Designing a helical minibinder against microsomal glutathione S-transferase 3

The target is microsomal glutathione S-transferase 3, in the sequence used here: MDVTIPSEYGYVLLVALAGTFVNQWHSLLTSSKRKKAQVPYPICYATDGEITPGTDKYVFNCAQRAHANYVESMPQFYVSMMISGLTHPQIAAGLGATYLVGRIVYAIGYVDPGKVSGKGRLQGSPFIYAAQIGLWGYAGHAVWRMIMG
The starting minibinder is: SEIEKEIKDKEFIEEAKTLLKYAEDIAESVLHDVKFGDKGDGYFLLGQGMSSIIDRLEQILVIKDEEARKEIKEAIKDLKKLRKELLEKLEQ

This is the structural model for those sequences.
């Protein structure tokens, strides 16, 4: 069976493009916190000095961790979204946008000095997990349709 | 001076209370990571969050107030046990 990409797949591509800028934004956030904490390159995570929750070095480590979490999860996100879009491009784009908003909230919450435990990131988690589960569901359905014809 | 030592002890005791509150928040955050299988963030929060708190609380044990020191020692023991339990949950 041939697969015809829906004309609305452009919405999926827009979200996919936005996700690359969200990744760059994470890099800039980490660099900003690195400067404030005075953590020199090539140190990935500060391990000396004042690193208890609430310190600048702890906040830098949180930014680095938030960026790493985003990168670690990109394959599941991108693959499931690009597949889901083959059959449900508007739903896939909507779930993808929800996922990206969740990632931004997650990172901002991780580095929030008012939520020093990393607890602030948990405001983003429901968006991330709900969107990812939805994308997996639609991607699985799209794959099944293609296999079964 | 004696006044300076007393002020310093009160400052350490207030810091310890703050750190214990942060430790409770960290445990809640790690339980979320256990639930969703987020081992990377769980290990990070146990190491950079919980372990740094435990280390700082051990440094605070230089205070002269015997009652406060005893309470902090007990809290350290409880946090080490909690950290071990959370680590085991992350490994599952």
């Amino acid at each position: 069976m041939d697969v015809t990409i829906p004309s609305e797949y452009g919405y999926v591509l827009l979200v996919a493009l936005a996700g690359t800028f969200v990744n760059q934004w994470h890099s800039l956030l980490t660099s900003s916190k690195r400067k404030k904490a005075q953590v020199p390159y090539p140190i990935c995570y500060a391990t000396d000095g004042e690193i208890t929750p609430g310190t600048d070095k702890y906040v830098f480590n949180c930014a680095q961790r938030a960026h790493a979490n985003y990168v670690e999860s990109m394959p599941q996100f991108y693959v499931s979204m690009m597949i889901s879009g083959l059959t449900h491009p508007q739903i896939a784009a909507g779930l993808g946008a929800t996922y990206l908003v969740g990632r931004i909230v997650y990172a901002i919450g991780y580095v929030d000095p008012g939520k020093v435990s990393g607890k602030g990131r948990l405001q983003g988690s429901p968006f991330i997990y709900a969107a990812q589960i939805g994308l997996w569901g639609y991607a699985g359905h799209a794959v099944w349709r293609m296999i079964m014809g | 001076s004696e006044i300076e030592k007393e002020i310093k002890d009160k400052e350490f005791i207030e810091e310890a209370k703050t750190l214990l509150k942060y430790a409770e928040d960290i445990a809640e955050s790690v339980l979320h990571d256990v639930k969703f299988g987020d081992k990377g963030d769980g290990y990070f929060l146990l190491g950079q969050g919980m372990s740094s708190i435990i280390d700082r609380l051990e440094q605070i044990l230089v205070i002269k107030d015997e009652e406060a020191r005893k309470e902090i020692k007990e809290a350290i023991k409880d946090l080490k046990k909690l950290r071990k339990e959370l680590l085991e949950k992350l490994e599952q």
All structures and binding effects described here were computed, and none was measured in an experiment.

The first mutant combined Asp25 to Ser, His32 to Val and Asp41 to Trp. In the starting design, Asp25 formed a salt bridge with the target's Lys119, and His32 lay against its Leu122 and Tyr129. Asp41 paired with the target's Arg65 and Arg121 and hydrogen-bonded to Asn69, Tyr106 and Tyr110. The predicted effect was strongly negative, and the model no longer placed the binder reliably. A likely reason is that two acidic groups facing basic target residues were gone. The starting design remained the running best.

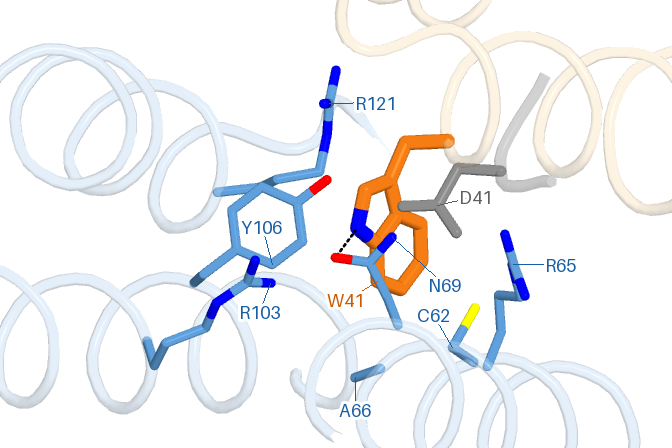
Asp41 to Trp, with the target's Arg65, Asn69, Tyr106 and Arg121 among the residues in blue, the old side chain in gray and the new one in orange. These views use one predicted model apiece and draw its polar contacts as dashes; a bond that most other predictions lack is treated as absent in the text.

The next mutant carried Asp25 to Glu, Ser29 to Thr and Phe44 to Thr. Ser29 made a hydrogen bond through its backbone to the target's Arg121, while Phe44 filled a patch formed by Asn61, Cys62, Arg65 and Tyr110. Again the predicted effect was strongly negative, with no dependable placement, so nothing was carried forward. Thr44 is much smaller than Phe and not aromatic, which probably left that patch poorly covered.

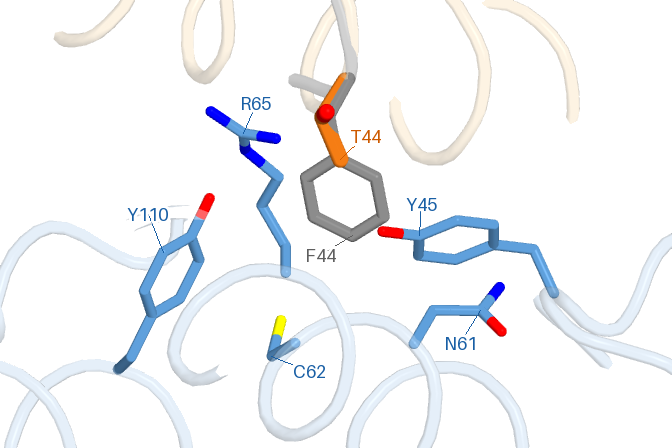
Phe44 to Thr beside the target's Tyr45, Asn61, Cys62, Arg65 and Tyr110.

His32 to Leu, Phe36 to Tyr and Gly49 to Tyr were then tried together on the same starting design. Phe36 rested on the target's Tyr129, and Gly49 made only slight contact with Pro53 and Tyr58. This mutant had a large negative predicted effect and lost its reliable pose; the running best stood. One plausible cause is bulk: Gly49 has no side chain, and a Tyr there needs far more room.

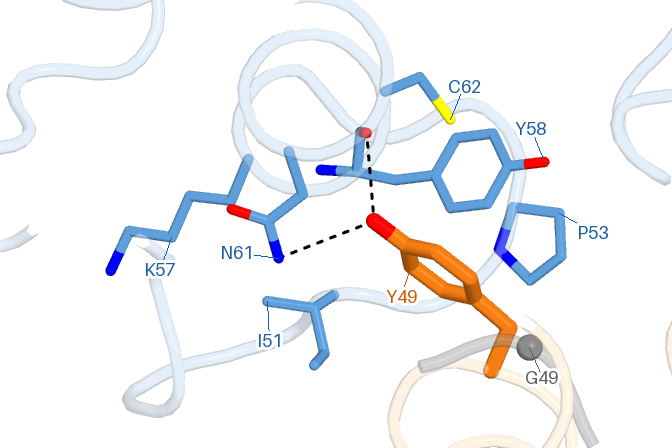
Gly49 to Tyr near the target's Ile51, Pro53, Tyr58 and Asn61.

Another mutant paired Glu28 to Arg with Phe44 to Ile and Arg56 to Leu. Glu28 formed a salt bridge with the target's Lys119, and Arg56 lay along its Thr52. The predicted effect was strongly negative, the binding pose became uncertain, and the mutations were dropped. Arg28 would set a positive charge near Lys119 where a negative one had been, a likely source of repulsion.

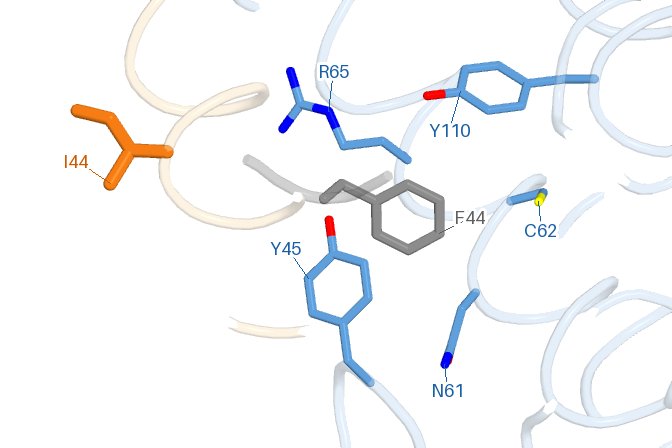
Phe44 to Ile, laid onto the earlier design's pose, with the target's Tyr45, Asn61, Cys62, Arg65 and Tyr110.

Four mutations came next: Asp25 to Tyr, Asp33 to Ser, Phe36 to Glu and Asp41 to Leu. Asp33 formed a salt bridge with the target's Arg121, a residue it shared with Asp41. The outcome was a strongly negative predicted effect without a trustworthy pose, leaving the running best unchanged. Removing three acids that faced Lys119, Arg65 and Arg121 probably cost much of the charge pairing.

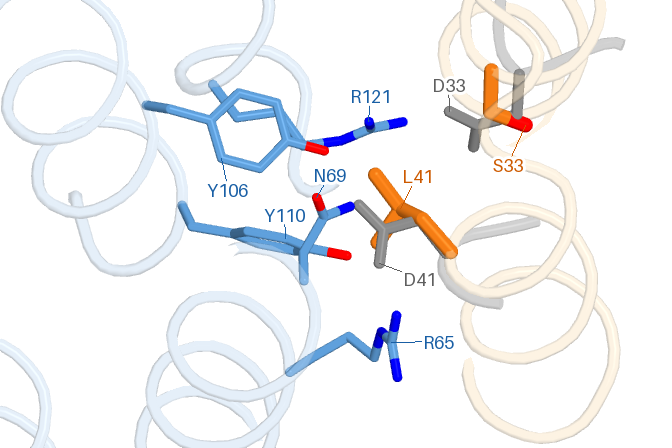
Asp41 to Leu and Asp33 to Ser, laid onto the earlier design's pose, with the target's Arg65, Asn69, Tyr106, Tyr110 and Arg121.

The following mutant had Ser29 to Trp, Asp38 to Arg and Ser52 to Pro. Asp38, in the loop between the binder's helices, hydrogen-bonded to the target's Asn69; Ser52 sat against Ile51 and Thr52. Its predicted effect was strongly negative and its placement unreliable, so it was set aside. Pro52 may have contributed by disturbing the second helix, since proline fits poorly within helices.

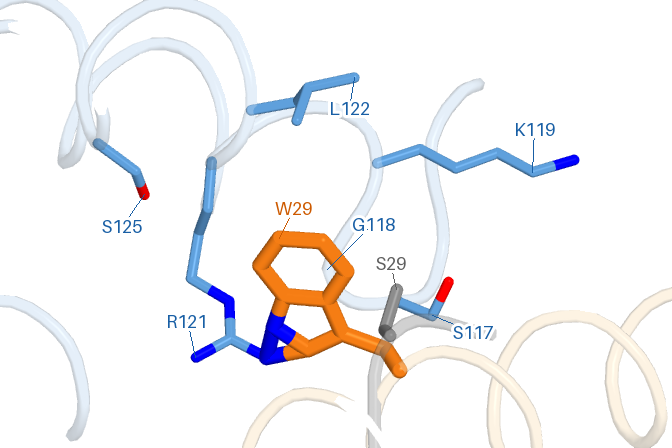
Ser29 to Trp near the target's Ser117, Lys119, Arg121, Leu122 and Ser125.

Ile26 to Leu, His32 to Asp, Asp41 to Glu and Arg56 to Leu made up another mutant. Ile26 touched the target's Ser117. Despite the retained charge at position 41, the predicted effect was strongly negative and no pose could be trusted. The running best was kept. Glu is longer than Asp and may not fit the same cluster of partners, though three other mutations came with it.

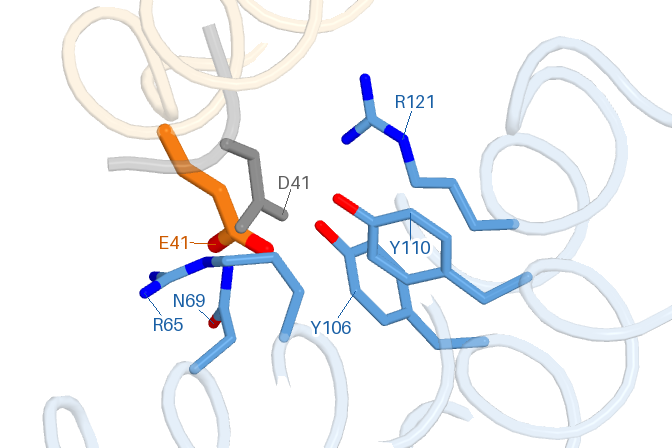
Asp41 to Glu, laid onto the earlier design's pose, with the target's Arg65, Asn69, Tyr106, Tyr110 and Arg121.

Asp25 to Ala, Phe36 to His, Asp38 to Tyr and Ser52 to Ile were combined next. The predicted effect was strongly negative, although this time the pose was clear, and the mutations were discarded. His36 still met the target's Tyr129, Tyr38 moved to Tyr129 in place of Asn69, and Ile52 kept Ile51 and Thr52. Ser29 gained a hydrogen bond to Arg121, while Gln48 lost its contact with Tyr58. Ala25 made only faint contact with Val116, Ser117 and Lys119, so the missing salt bridge to Lys119 may explain part of the loss.

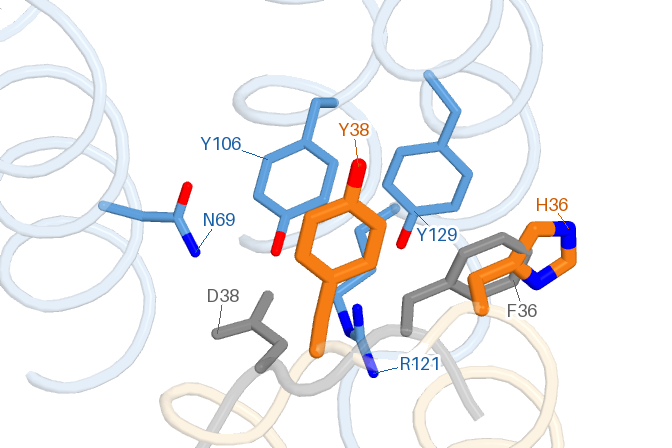
Asp38 to Tyr and Phe36 to His, with the target's Asn69, Tyr106, Arg121 and Tyr129.

A further mutant brought Phe36 to Tyr, Asp38 to Val and Gln48 to Asn. Gln48 had touched the target's Tyr58 and hydrogen-bonded to Asn61. The predicted effect was positive, and all three mutations were carried forward. Tyr36 stayed on Tyr129 and Val38 joined it there, giving up the bond to Asn69; Asn48 kept the bond to Asn61 but not the contact with Tyr58. Elsewhere, Asp25 reached Ser117, Ser29 bonded to Arg121 and Asp33 to Tyr129, while His32 left Tyr129. With gains and losses mixed, the contacts don't show which mutation helped.

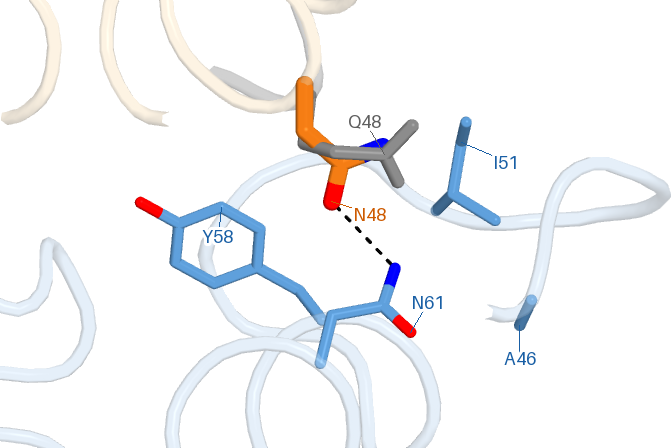
Gln48 to Asn near the target's Ala46, Ile51, Tyr58 and Asn61.

On this new running best, Tyr22 to Phe, Glu28 to Gln and Asp41 to Glu were tried. Tyr22 lay against the target's Pro53, Val116 and Ser117, and Asp41 now had its salt bridge with Arg65 alone. The predicted effect was negative, so the mutations went no further. Phe22 lost Ser117, and Gln28 only grazed Lys119. Glu41 kept the Arg65 salt bridge and the bonds to Asn69 and Tyr110, but lost the one to Tyr106. Ile26 gained Ser117 and Asn48 gained Tyr58, while Ser29 and Asp33 lost hydrogen bonds to Arg121 and Tyr129. Neutral Gln28 cannot form Glu28's salt bridge, a probable part of the cost.

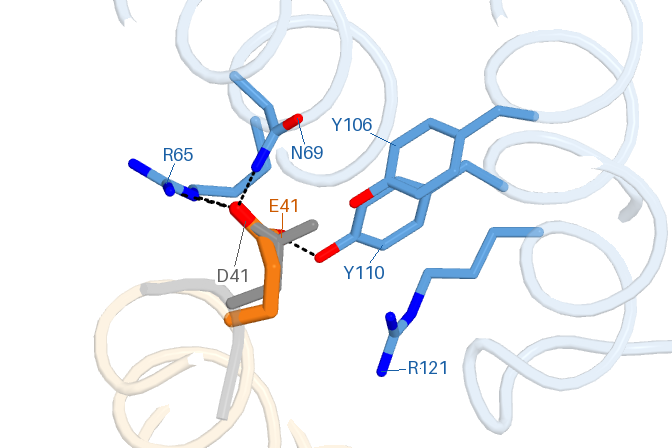
Asp41 to Glu, with the target's Arg65, Asn69, Tyr106, Tyr110 and Arg121.

Asp33 to Asn, Phe44 to Tyr and Gly49 to Ser followed. Asp33 then held both a salt bridge with the target's Arg121 and a hydrogen bond to Tyr129. The mutant's predicted effect was strongly negative and its pose was unsettled; the running best stayed. Asn33 is close to Asp in size but uncharged, so losing the pairing with Arg121 is a reasonable suspect.

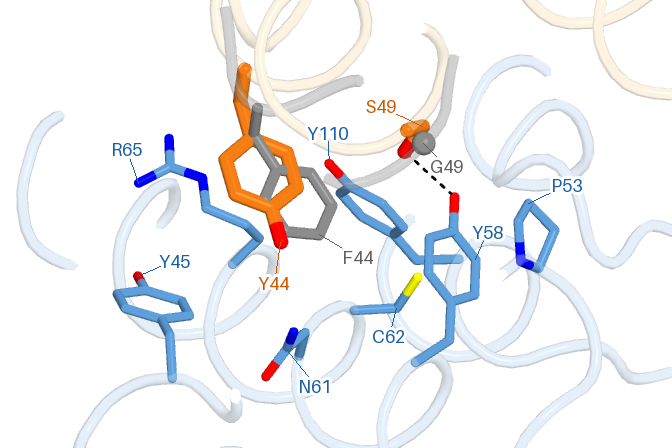
Phe44 to Tyr and Gly49 to Ser, with the target's Tyr45, Pro53, Tyr58, Asn61 and Tyr110.

Next came Lys10 to Glu, Tyr36 to Met and Val38 to Asp, the last restoring the starting residue. Lys10 had no steady target contact; Tyr36 and Val38 both touched Tyr129. The predicted effect was positive, and this mutant became the running best. Glu10 still had no steady contact, and Met36 stayed on Tyr129. Asp38 hydrogen-bonded to the target's Asn69 and Tyr106, which a nonpolar Val side chain cannot do, a likely benefit. Leu19 also gained Thr52, while Ser29 and Asp33 lost hydrogen bonds to Arg121 and Tyr129.

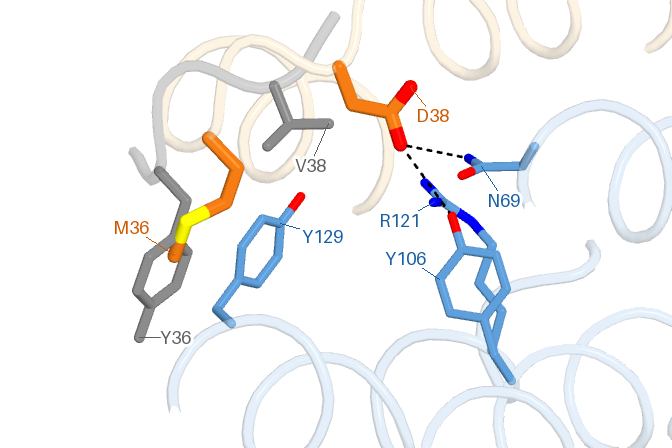
Val38 to Asp and Tyr36 to Met, with the target's Asn69, Tyr106, Arg121 and Tyr129.

Asp9 to Glu, Lys21 to Glu, Ser29 to Gln and His32 to Phe were added to that design. Positions 9 and 21 had no steady target contact, Ser29 bonded to Arg121 through its backbone, and His32 touched Leu122. The predicted effect was positive, and all four were carried forward. Gln29 now used its side chain to hydrogen-bond with Ser117, including its backbone, and with Arg121, and it also lay against Lys119 and Leu122. Phe32 covered Leu122, Ser125 and Tyr129. Longer reach at 29 and a larger nonpolar surface at 32 probably both helped, but they were not separated.

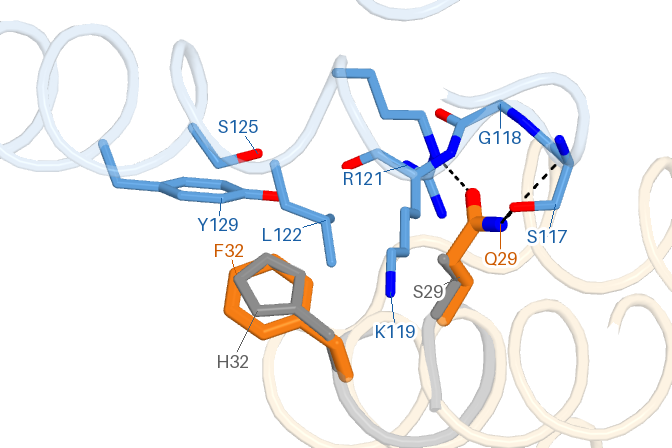
Ser29 to Gln and His32 to Phe, with the target's Ser117, Lys119, Arg121, Leu122 and Tyr129.

The new running best was then given Leu19 to Met, Asp41 to Phe and Ile53 to Val. Leu19 touched the target's Thr52, Ile53 its Pro53, and Asp41 again paired with both Arg65 and Arg121. The predicted effect was strongly negative, no convincing pose emerged, and the mutations were rejected. Phe41 can offer neither the charge nor the hydrogen bonds of Asp, a likely major loss.

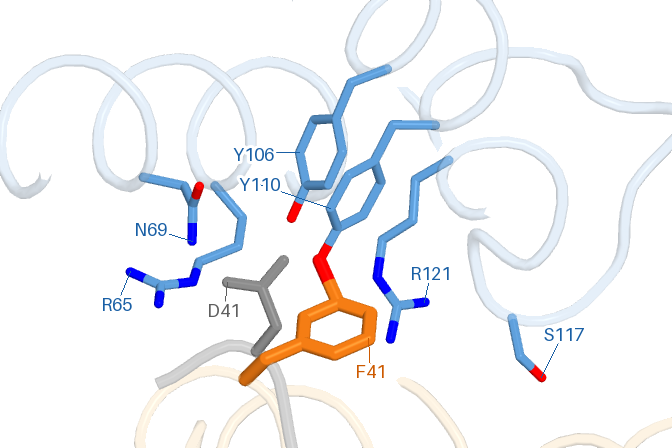
Asp41 to Phe, with the target's Arg65, Asn69, Tyr106, Tyr110 and Arg121.

Asp38 to Tyr, Asp41 to Ala and Arg56 to Pro were also tried on that running best. Asp38 was bonded to the target's Asn69, and Arg56 lay on Thr52. The predicted effect was strongly negative, the placement could not be relied on, and the running best held. Ala41 is small and uncharged, so it probably left Arg65 and Arg121 without their partner.

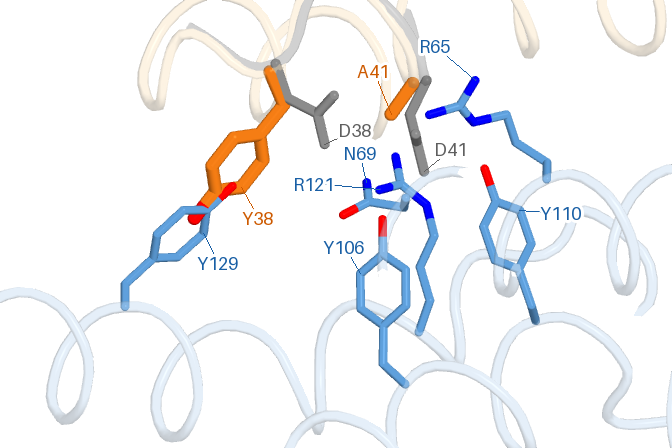
Asp41 to Ala and Asp38 to Tyr, laid onto the earlier design's pose, with the target's Arg65, Asn69, Tyr106, Arg121 and Tyr129.

The overall best was therefore the mutant that introduced Gln29 and Phe32. Relative to the start it carries Asp9 to Glu, Lys10 to Glu, Lys21 to Glu, Ser29 to Gln, His32 to Phe, Phe36 to Met and Gln48 to Asn, and together their predicted effect is strongly positive. Its sequence is: SEIEKEIKEEEFIEEAKTLLEYAEDIAEQVLFDVKMGDKGDGYFLLGNGMSSIIDRLEQILVIKDEEARKEIKEAIKDLKKLRKELLEKLEQ

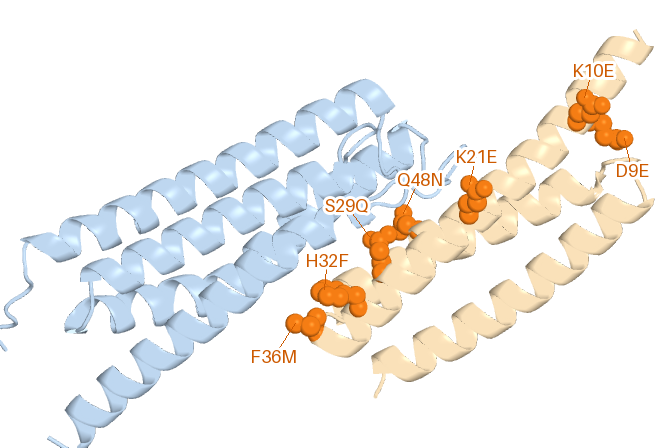
The whole complex, with the target in pale blue, the binder in pale orange and the side chains that differ from the start as orange spheres.

The predictions favor a binder that meets this target's basic residues with well-placed acids. Asp41 is the center of that network, facing Arg65 and Arg121 along with Asn69, Tyr106 and Tyr110; every mutant that replaced it did worse, even with Glu, though always alongside other changes. Asp25 and Glu28 suit Lys119, and Asp33 suits Arg121; neutral replacements there, and Arg at 28, appeared only in losing mutants. Beside them, the predictions favor a long polar side chain such as Gln29 for Ser117 and Arg121.

Nonpolar surface matters too. Phe44 fits the patch around Asn61, Cys62, Arg65 and Tyr110, and Thr, Ile and Tyr there all came with losses. Phe32 suits Leu122 and Tyr129. Position 36 is more tolerant, since both Tyr and Met against Tyr129 appeared in improved mutants. Asp38 is a good match for Asn69, though Val38 also appeared in one improved mutant. Asn48 keeps a bond to Asn61.

It seems wise to keep Gly49 small and to avoid proline at 52 and 56 in the second helix, although each was tested only in combination. The acidic changes at 9, 10 and 21 came with gains but had no steady target contact, so their own contribution remains unknown.